Editing a nanobody against a helix-turn-helix protein

The target is a helix-turn-helix protein from Paenibacillaceae, or possibly one domain of it: MMSVVNERNLATIREVYRLSCEDVGALMGVSGRFVSYVEQGARNLPTYRADLLAKELALTHEKVTRLTEIYEMARSSERPAALFAGLI

The starting binder is a nanobody (VHH): QVQLVESGGGLVQAGGSLRLSCAASGSIFSINIMGWYRQAPGKERELVAAISGTGIINYADSVKGRFTISRDNAKNTVYLQMNSLKPEDTAVYYCNFRGYNYDSHRGTWDDYWGKGTPVTVSS

The two are predicted to dock like this:
Amino acid sequence: MMSVVNERNLATIREVYRLSCEDVGALMGVSGRFVSYVEQGARNLPTYRADLLAKELALTHEKVTRLTEIYEMARSSERPAALFAGLI
Amino acid sequence: QVQLVESGGGLVQAGGSLRLSCAASGSIFSINIMGWYRQAPGKERELVAAISGTGIINYADSVKGRFTISRDNAKNTVYLQMNSLKPEDTAVYYCNFRGYNYDSHRGTWDDYWGKGTPVTVSS
């Protein structure tokens, strides 16, 4: 079973929650610089670090899927805040 | 590659109804958004309605309450029920598929469009 958080969705999750790389780093016990390198594809995200972030944000595969969808839908929405209601 | 086949457009009198369908085939992304945009002559293409694979829906204010979007995930098909049609709904309606493409280092959104189906609402 794939981790809820991985290097391919880390940037999306961070942006949805309006967190800096430093904020995410603190949640995972790494530097913001490390988070930035993962998002650029220069580093892998260790599973145990990904799981820490998922735990801190109470993420599930379903929630991440819905947040990924909402974040993209919000770009063309007349009412972007309403799309996030009750989820974050 | 994703291919989109639209159907259901045509000519209808004001107050009438139409149902649009769009079937997606090819390399279907597991995370995707399907929907409808429209473009009237001399105007920019605008969102009409979109629906995600998990059922999240977004309508343009101008169609809310009159149009209903739905999808059948097993058939990768999106539907638009258009009720209480007005002459200002006259446009070419385009099916849109946006797929979340997981590649080797981060996800991106790939965008696909149908050829469009004309809808004319006469008074």

The site is mainly a helical stretch of the target, from T65 to S76, where charged R66, E69 and E72 lie beside nonpolar I70 and M73. The loop residues S77, E78 and R79 follow it, and R8 and G41 contribute from other loops. The nanobody meets this surface with all three CDRs and part of its framework. Numbering runs sequentially along each chain and follows no antibody scheme.

All structures and binding outcomes here are computed from models of the complex, and none is measured. Each candidate is made from the best design so far, called the parent, and is compared with it.

After S52Y, in CDR2, the predicted affinity for the target is much lower. The parent's serine packs against the target's E69 and hydrogen-bonds to it. The variant has no reliable modelled pose, so its contacts are unknown, but a tyrosine is probably too large to put its hydroxyl where serine does.

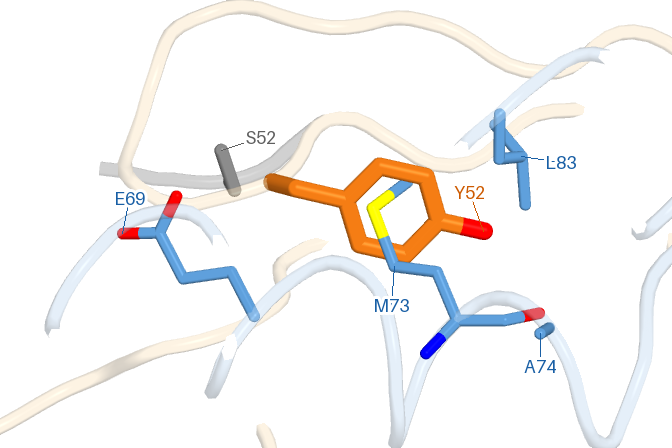
S52Y laid onto the parent's pose near target E69 and M73, with the old side chain gray, the new one orange and target residues blue. Throughout, dashed lines are the polar contacts of just the one model drawn; the text counts only contacts that most of the models share.

The interaction made by the I51T variant keeps about the parent's predicted strength. This CDR2 isoleucine only grazes the target's M73, and threonine makes no consistent contact. Neighbouring contacts loosen, including the backbone hydrogen bond from binder T54 to target E69, at no evident cost. The edit is not kept.

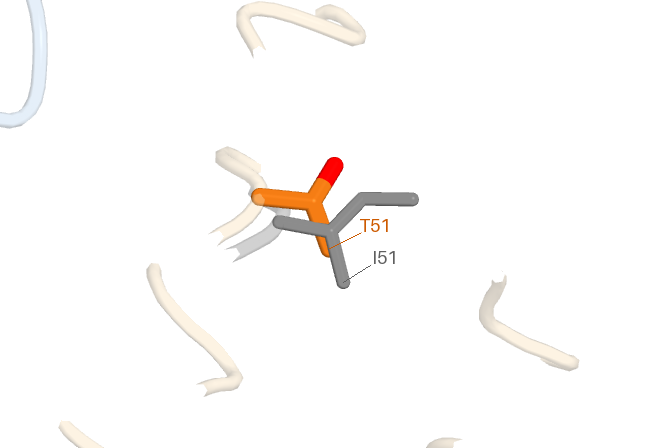
I51T, with the parent laid onto the new pose and no target residue near enough to draw.

For the binder in complex with the target, I33V+D103A is predicted to reduce affinity sharply. I33, in CDR1, rests against the target's E69, E72 and M73, while D103, in CDR3, just brushes its R8. The variant cannot be placed with confidence. Shortening I33 could leave a gap against the helix, but the loss of the aspartate may matter too.

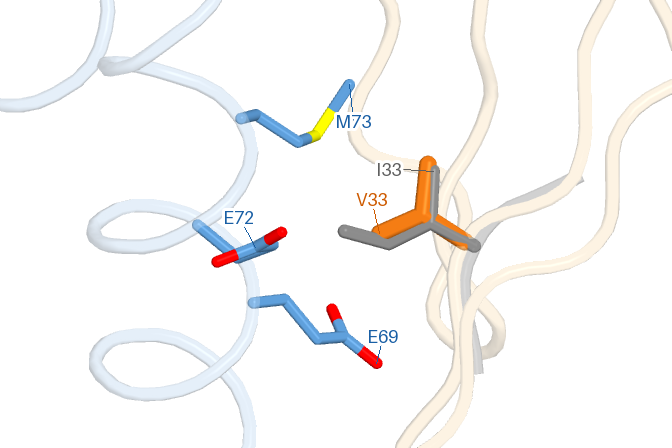
I33V laid onto the parent's pose beside target E69, E72 and M73.

Relative to the parent, T54V+I57Y greatly weakens the predicted association. In CDR2, T54 hydrogen-bonds to the target's R66 and E69 through both backbone and side chain, whereas I57 hardly reaches its M73 and L83. No dependable pose emerges. Valine has threonine's shape without its hydroxyl, a plausible problem between charged partners, though the bulky tyrosine could also be responsible.

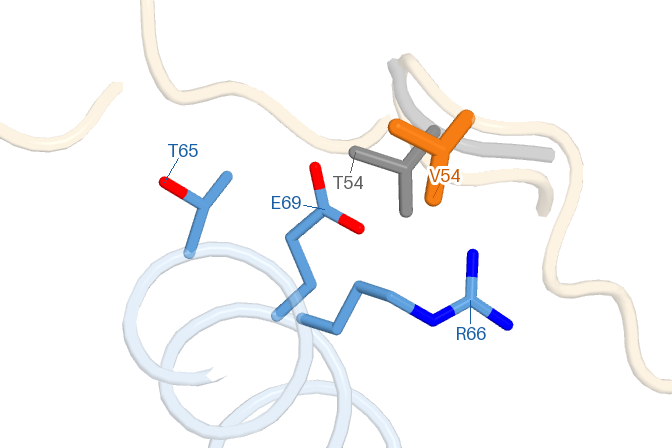
T54V laid onto the parent's pose near target T65, R66 and E69.

After Y102F, in CDR3, the computed affinity is far lower. The tyrosine lies against the target's R8, and the variant's position on the target is uncertain. Only a hydroxyl is removed, and the parent's contacts do not explain so large an effect.

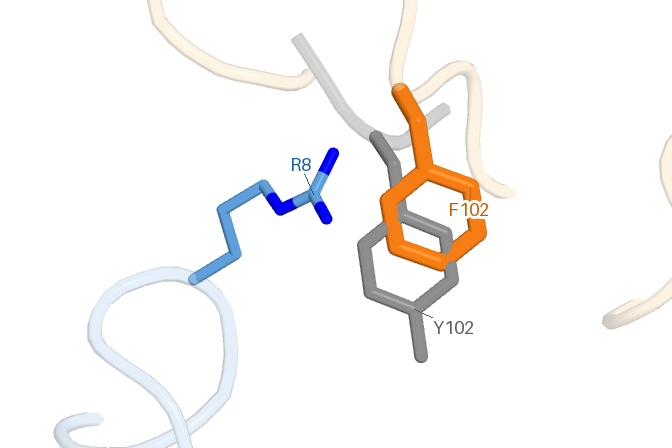
Y102F laid onto the parent's pose beside target R8.

The interaction made by the H105R variant gains predicted strength over the parent. The CDR3 histidine packs against the target's G41, while arginine only skims E7, R8 and G41, and the backbone hydrogen bond between binder G107 and target R8 disappears. A positive charge near E7 might help, but the contacts offer no clear explanation. This candidate becomes the parent.

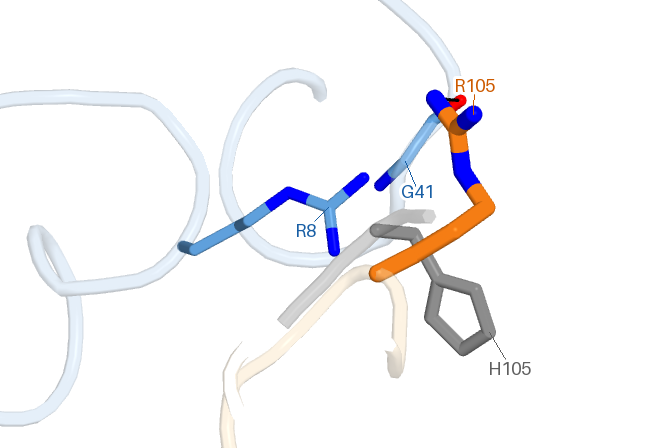
H105R near target R8 and G41.

In the modelled complex, Y102P is a strongly affinity-reducing edit. The tyrosine's packing on target R8 gives way to faint proline contacts with target R18 and I88. Over in CDR2, binder T54 loses its hydrogen bonds to target R66 and its backbone bond to E69. Such distant effects suggest that proline, which restricts the backbone, shifts how this parent sits.

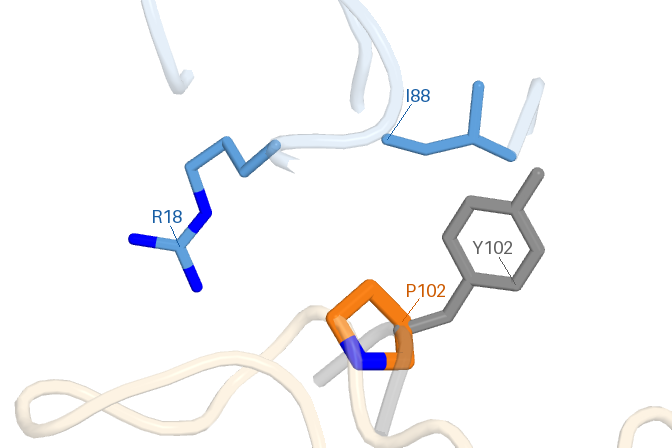
Y102P near target R18 and I88, with the parent laid onto the new pose.

Relative to the parent, S52R weakens the predicted association severely. Arginine might seem a natural partner for the target's E69, to which the serine hydrogen-bonds, yet the model finds no convincing pose. Together with S52Y, this suggests there is too little room for a long side chain, even one of complementary charge.

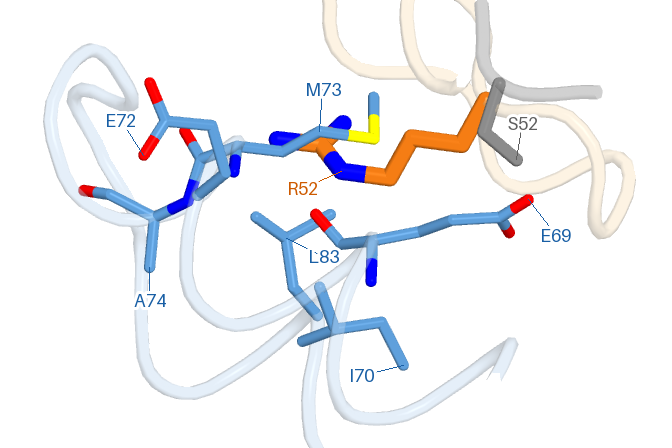
S52R laid onto the parent's pose among target E69, I70, E72 and M73.

After T54S, the predicted affinity is about the same. Serine keeps the backbone and side-chain hydrogen bonds to the target's R66 and E69 but loses threonine's packing against them, while binder R98 gains packing on target E72. In this parent, the hydroxyl seems to matter more than the methyl group. Threonine stays.

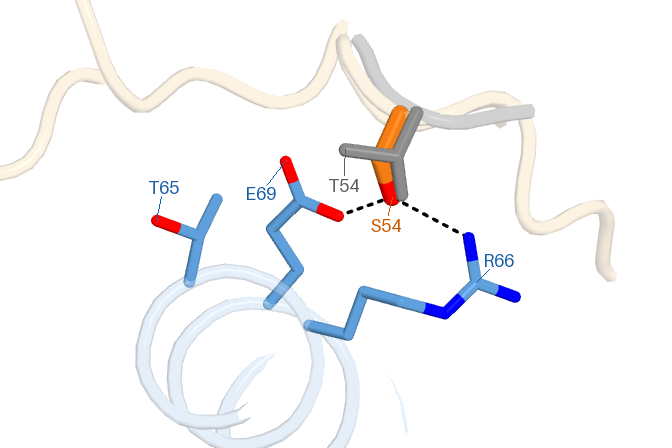
T54S beside target T65, R66 and E69.

The interaction made by the Y100F variant roughly matches the parent's in computed strength. In the current parent this CDR3 tyrosine packs against the target's T68, and phenylalanine does likewise while also reaching R8. The hydroxyl appears dispensable, and the parent is unchanged.

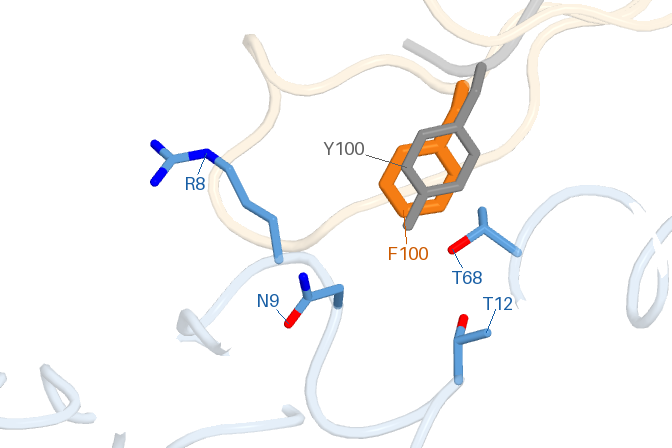
Y100F near target R8, T12 and T68.

For the binder on its target, I56V+N58D is predicted to enhance affinity. In CDR2, valine keeps isoleucine's nonpolar contact with the target's I70 and M73, though in this model it lets go of R66. Aspartate retains asparagine's hydrogen bond to target S77, and its packing moves from S77 to L83. Elsewhere, binder R106 gains a salt bridge to target E15 and packs on A11, and binder R98 packs on target E72. The gain may come from this wider settling, and neither edit can be credited alone. Both are carried forward.

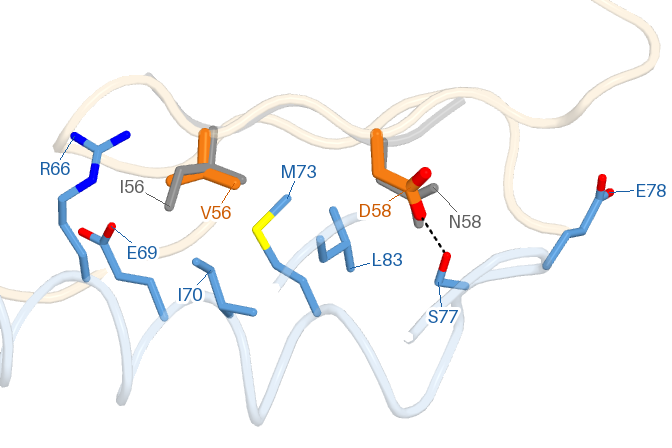
I56V+N58D near target I70, M73, S77 and L83.

Relative to the new parent, Y100E greatly weakens the modelled association. The ring that rests on the target's T68 is gone, and no trustworthy pose remains. Trading that packing for a negative charge near the acidic face of the helix may be unfavorable with the rest of CDR3 as it stands.

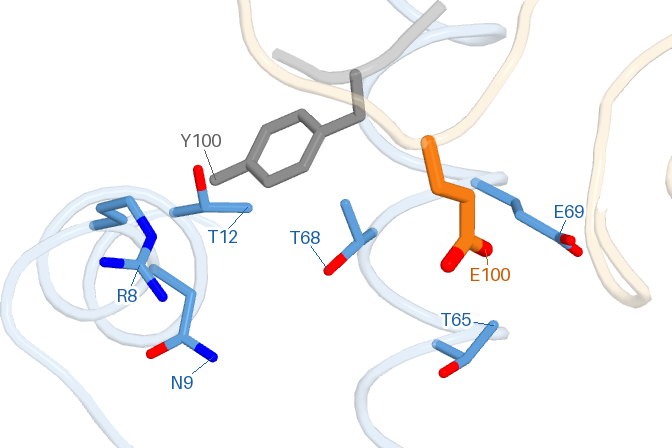
Y100E near target R8, T68 and E69.

After Y100E+Y102P, the predicted affinity is higher. Each edit alone was strongly unfavorable, Y100E in this same parent and Y102P in an earlier one. The contacts do not explain the reversal: E100 only grazes the target's T68, where tyrosine packed, and P102 only grazes its R8, to which the Y102 backbone hydrogen-bonded. Binder R106 also loses its hold on target A11 and E15, and binder D61 its packing on target E78. Perhaps the pair favors a loop shape that neither supports alone. This candidate becomes the parent.

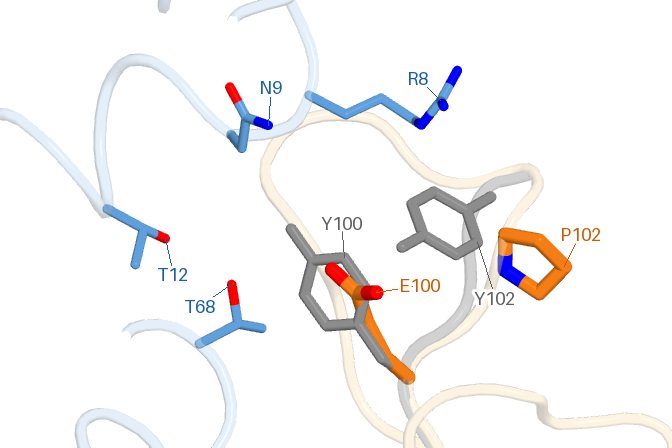
Y100E+Y102P near target R8, T12 and T68.

The interaction made by the I33W+S52G variant loses much of the parent's predicted strength. Both binder positions bear on the target's E69, with I33 also covering E72 and M73. The variant's placement is unresolved. Tryptophan may crowd the helix, and glycine cannot make serine's side-chain hydrogen bond, so either could contribute.

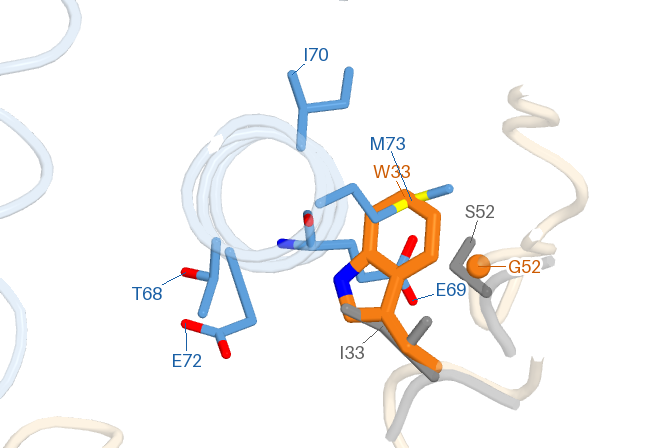
I33W+S52G laid onto the parent's pose near target E69, E72 and M73.

In the computed complex, W109F, in CDR3, reduces affinity by a large margin. Tryptophan packs against the target's E72, and phenylalanine touches both T68 and E72. Binder R98 gains a hydrogen bond to the backbone of target E72, but binder I31 comes off target T65. The larger ring may hold the nanobody in a better position, although these contact changes look modest beside the loss.

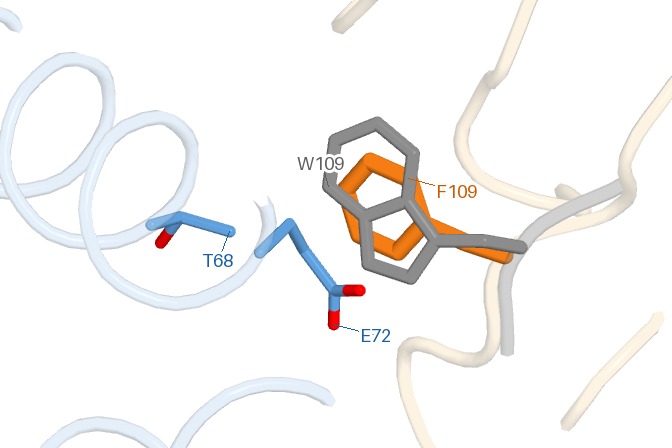
W109F beside target T68 and E72.

Relative to the parent, T54S+D58N weakens the predicted association drastically. T54 bonds to the target's R66 and E69, and D58 bonds to its S77 and packs on L83. The variant yields no credible pose. Since T54S was neutral earlier, suspicion falls on the loss of aspartate, but the parent has changed since then and the effects cannot be separated.

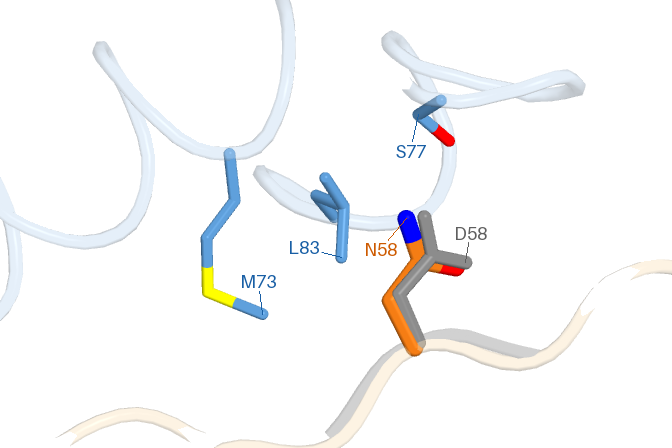
D58N laid onto the parent's pose near target M73, S77 and L83.

After E100D+W109L, the expected affinity is much lower. E100 has only a glancing contact with the target's T68, while W109 lies on its E72. The model cannot settle on a pose. Losing the tryptophan is a likely cause, given W109F, though the shorter acid could also disturb the loop.

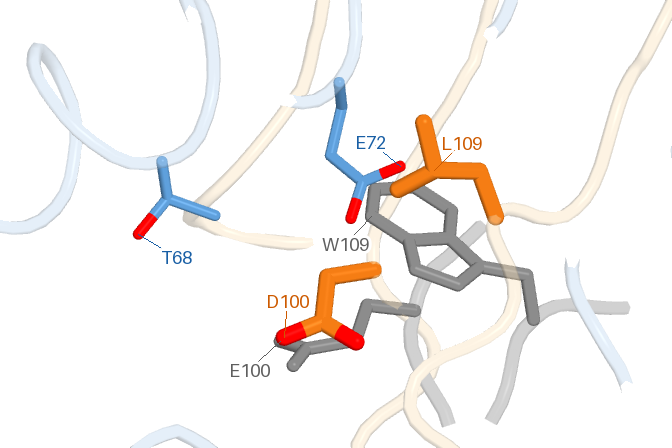
E100D+W109L near target T68 and E72.

The interaction made by the G53T+T54W variant falls far below the parent's in predicted strength. In CDR2, G53 hardly meets the target's E69, whereas T53 hydrogen-bonds to it, as binder N32 now does too. W54, however, exchanges threonine's hydrogen bonds to target R66 and E69 for packing on E62 and R66. Binder I31 and R105 leave target T65 and G41, respectively. The added bulk seems to displace the nanobody, and the new bonds do not compensate.

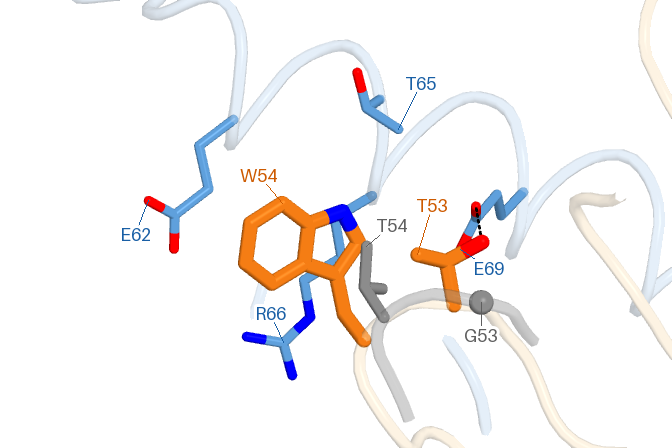
G53T+T54W near target E62, R66 and E69.

For the bound nanobody, P102E+W109F is predicted to be strongly affinity-reducing. P102 lightly touches the target's R8 and W109 packs on its E72, and the variant has no well-defined pose. W109F alone already causes a large predicted loss. Any attraction between glutamate and R8 fails to rescue it, and the effect of P102E by itself is unknown.

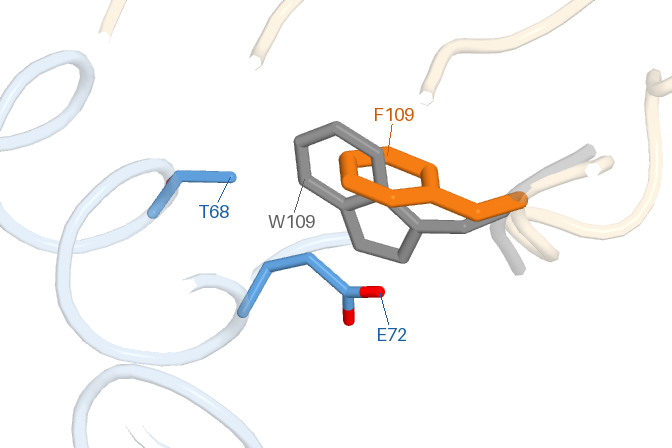
W109F laid onto the parent's pose beside target T68 and E72.

The best design carries I56V+N58D+Y100E+Y102P+H105R. It has a confidently modelled interface and is predicted to bind far more strongly than the start: QVQLVESGGGLVQAGGSLRLSCAASGSIFSINIMGWYRQAPGKERELVAAISGTGVIDYADSVKGRFTISRDNAKNTVYLQMNSLKPEDTAVYYCNFRGENPDSRRGTWDDYWGKGTPVTVSS

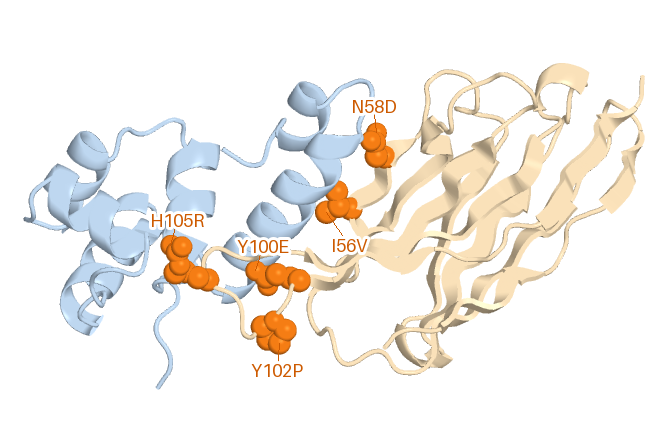
The final complex, with the target pale blue, the binder pale orange and side chains that differ from the start as orange spheres.

The predictions favor a binder that fits closely along the target's helix around E69. Small hydroxyl-bearing side chains suit binder positions 52 and 54, with serine at 52 and threonine at 54 bonding to E69 and the backbone of 54 also holding R66. Medium-sized nonpolar residues cover the neighbouring surface: binder I31 on target T65, I33 on E69, E72 and M73, and V56 on R66, I70 and M73. The target's E72 takes a salt bridge from binder R98 and packing from W109. Further along, binder Y37 and R98 hydrogen-bond to target S76, binder D58 bonds to S77, and binder D61 pairs with R79, though Y37, R98 and D61, like I31, are never edited.

In CDR3, the predictions favor arginine at 105, by the target's G41, and accept E100 and P102 as a pair, for reasons the contacts leave unclear. They argue against bulk at binder positions 52 to 54, against a smaller side chain at 109, and against assuming that an edit will behave the same way once its neighbours change.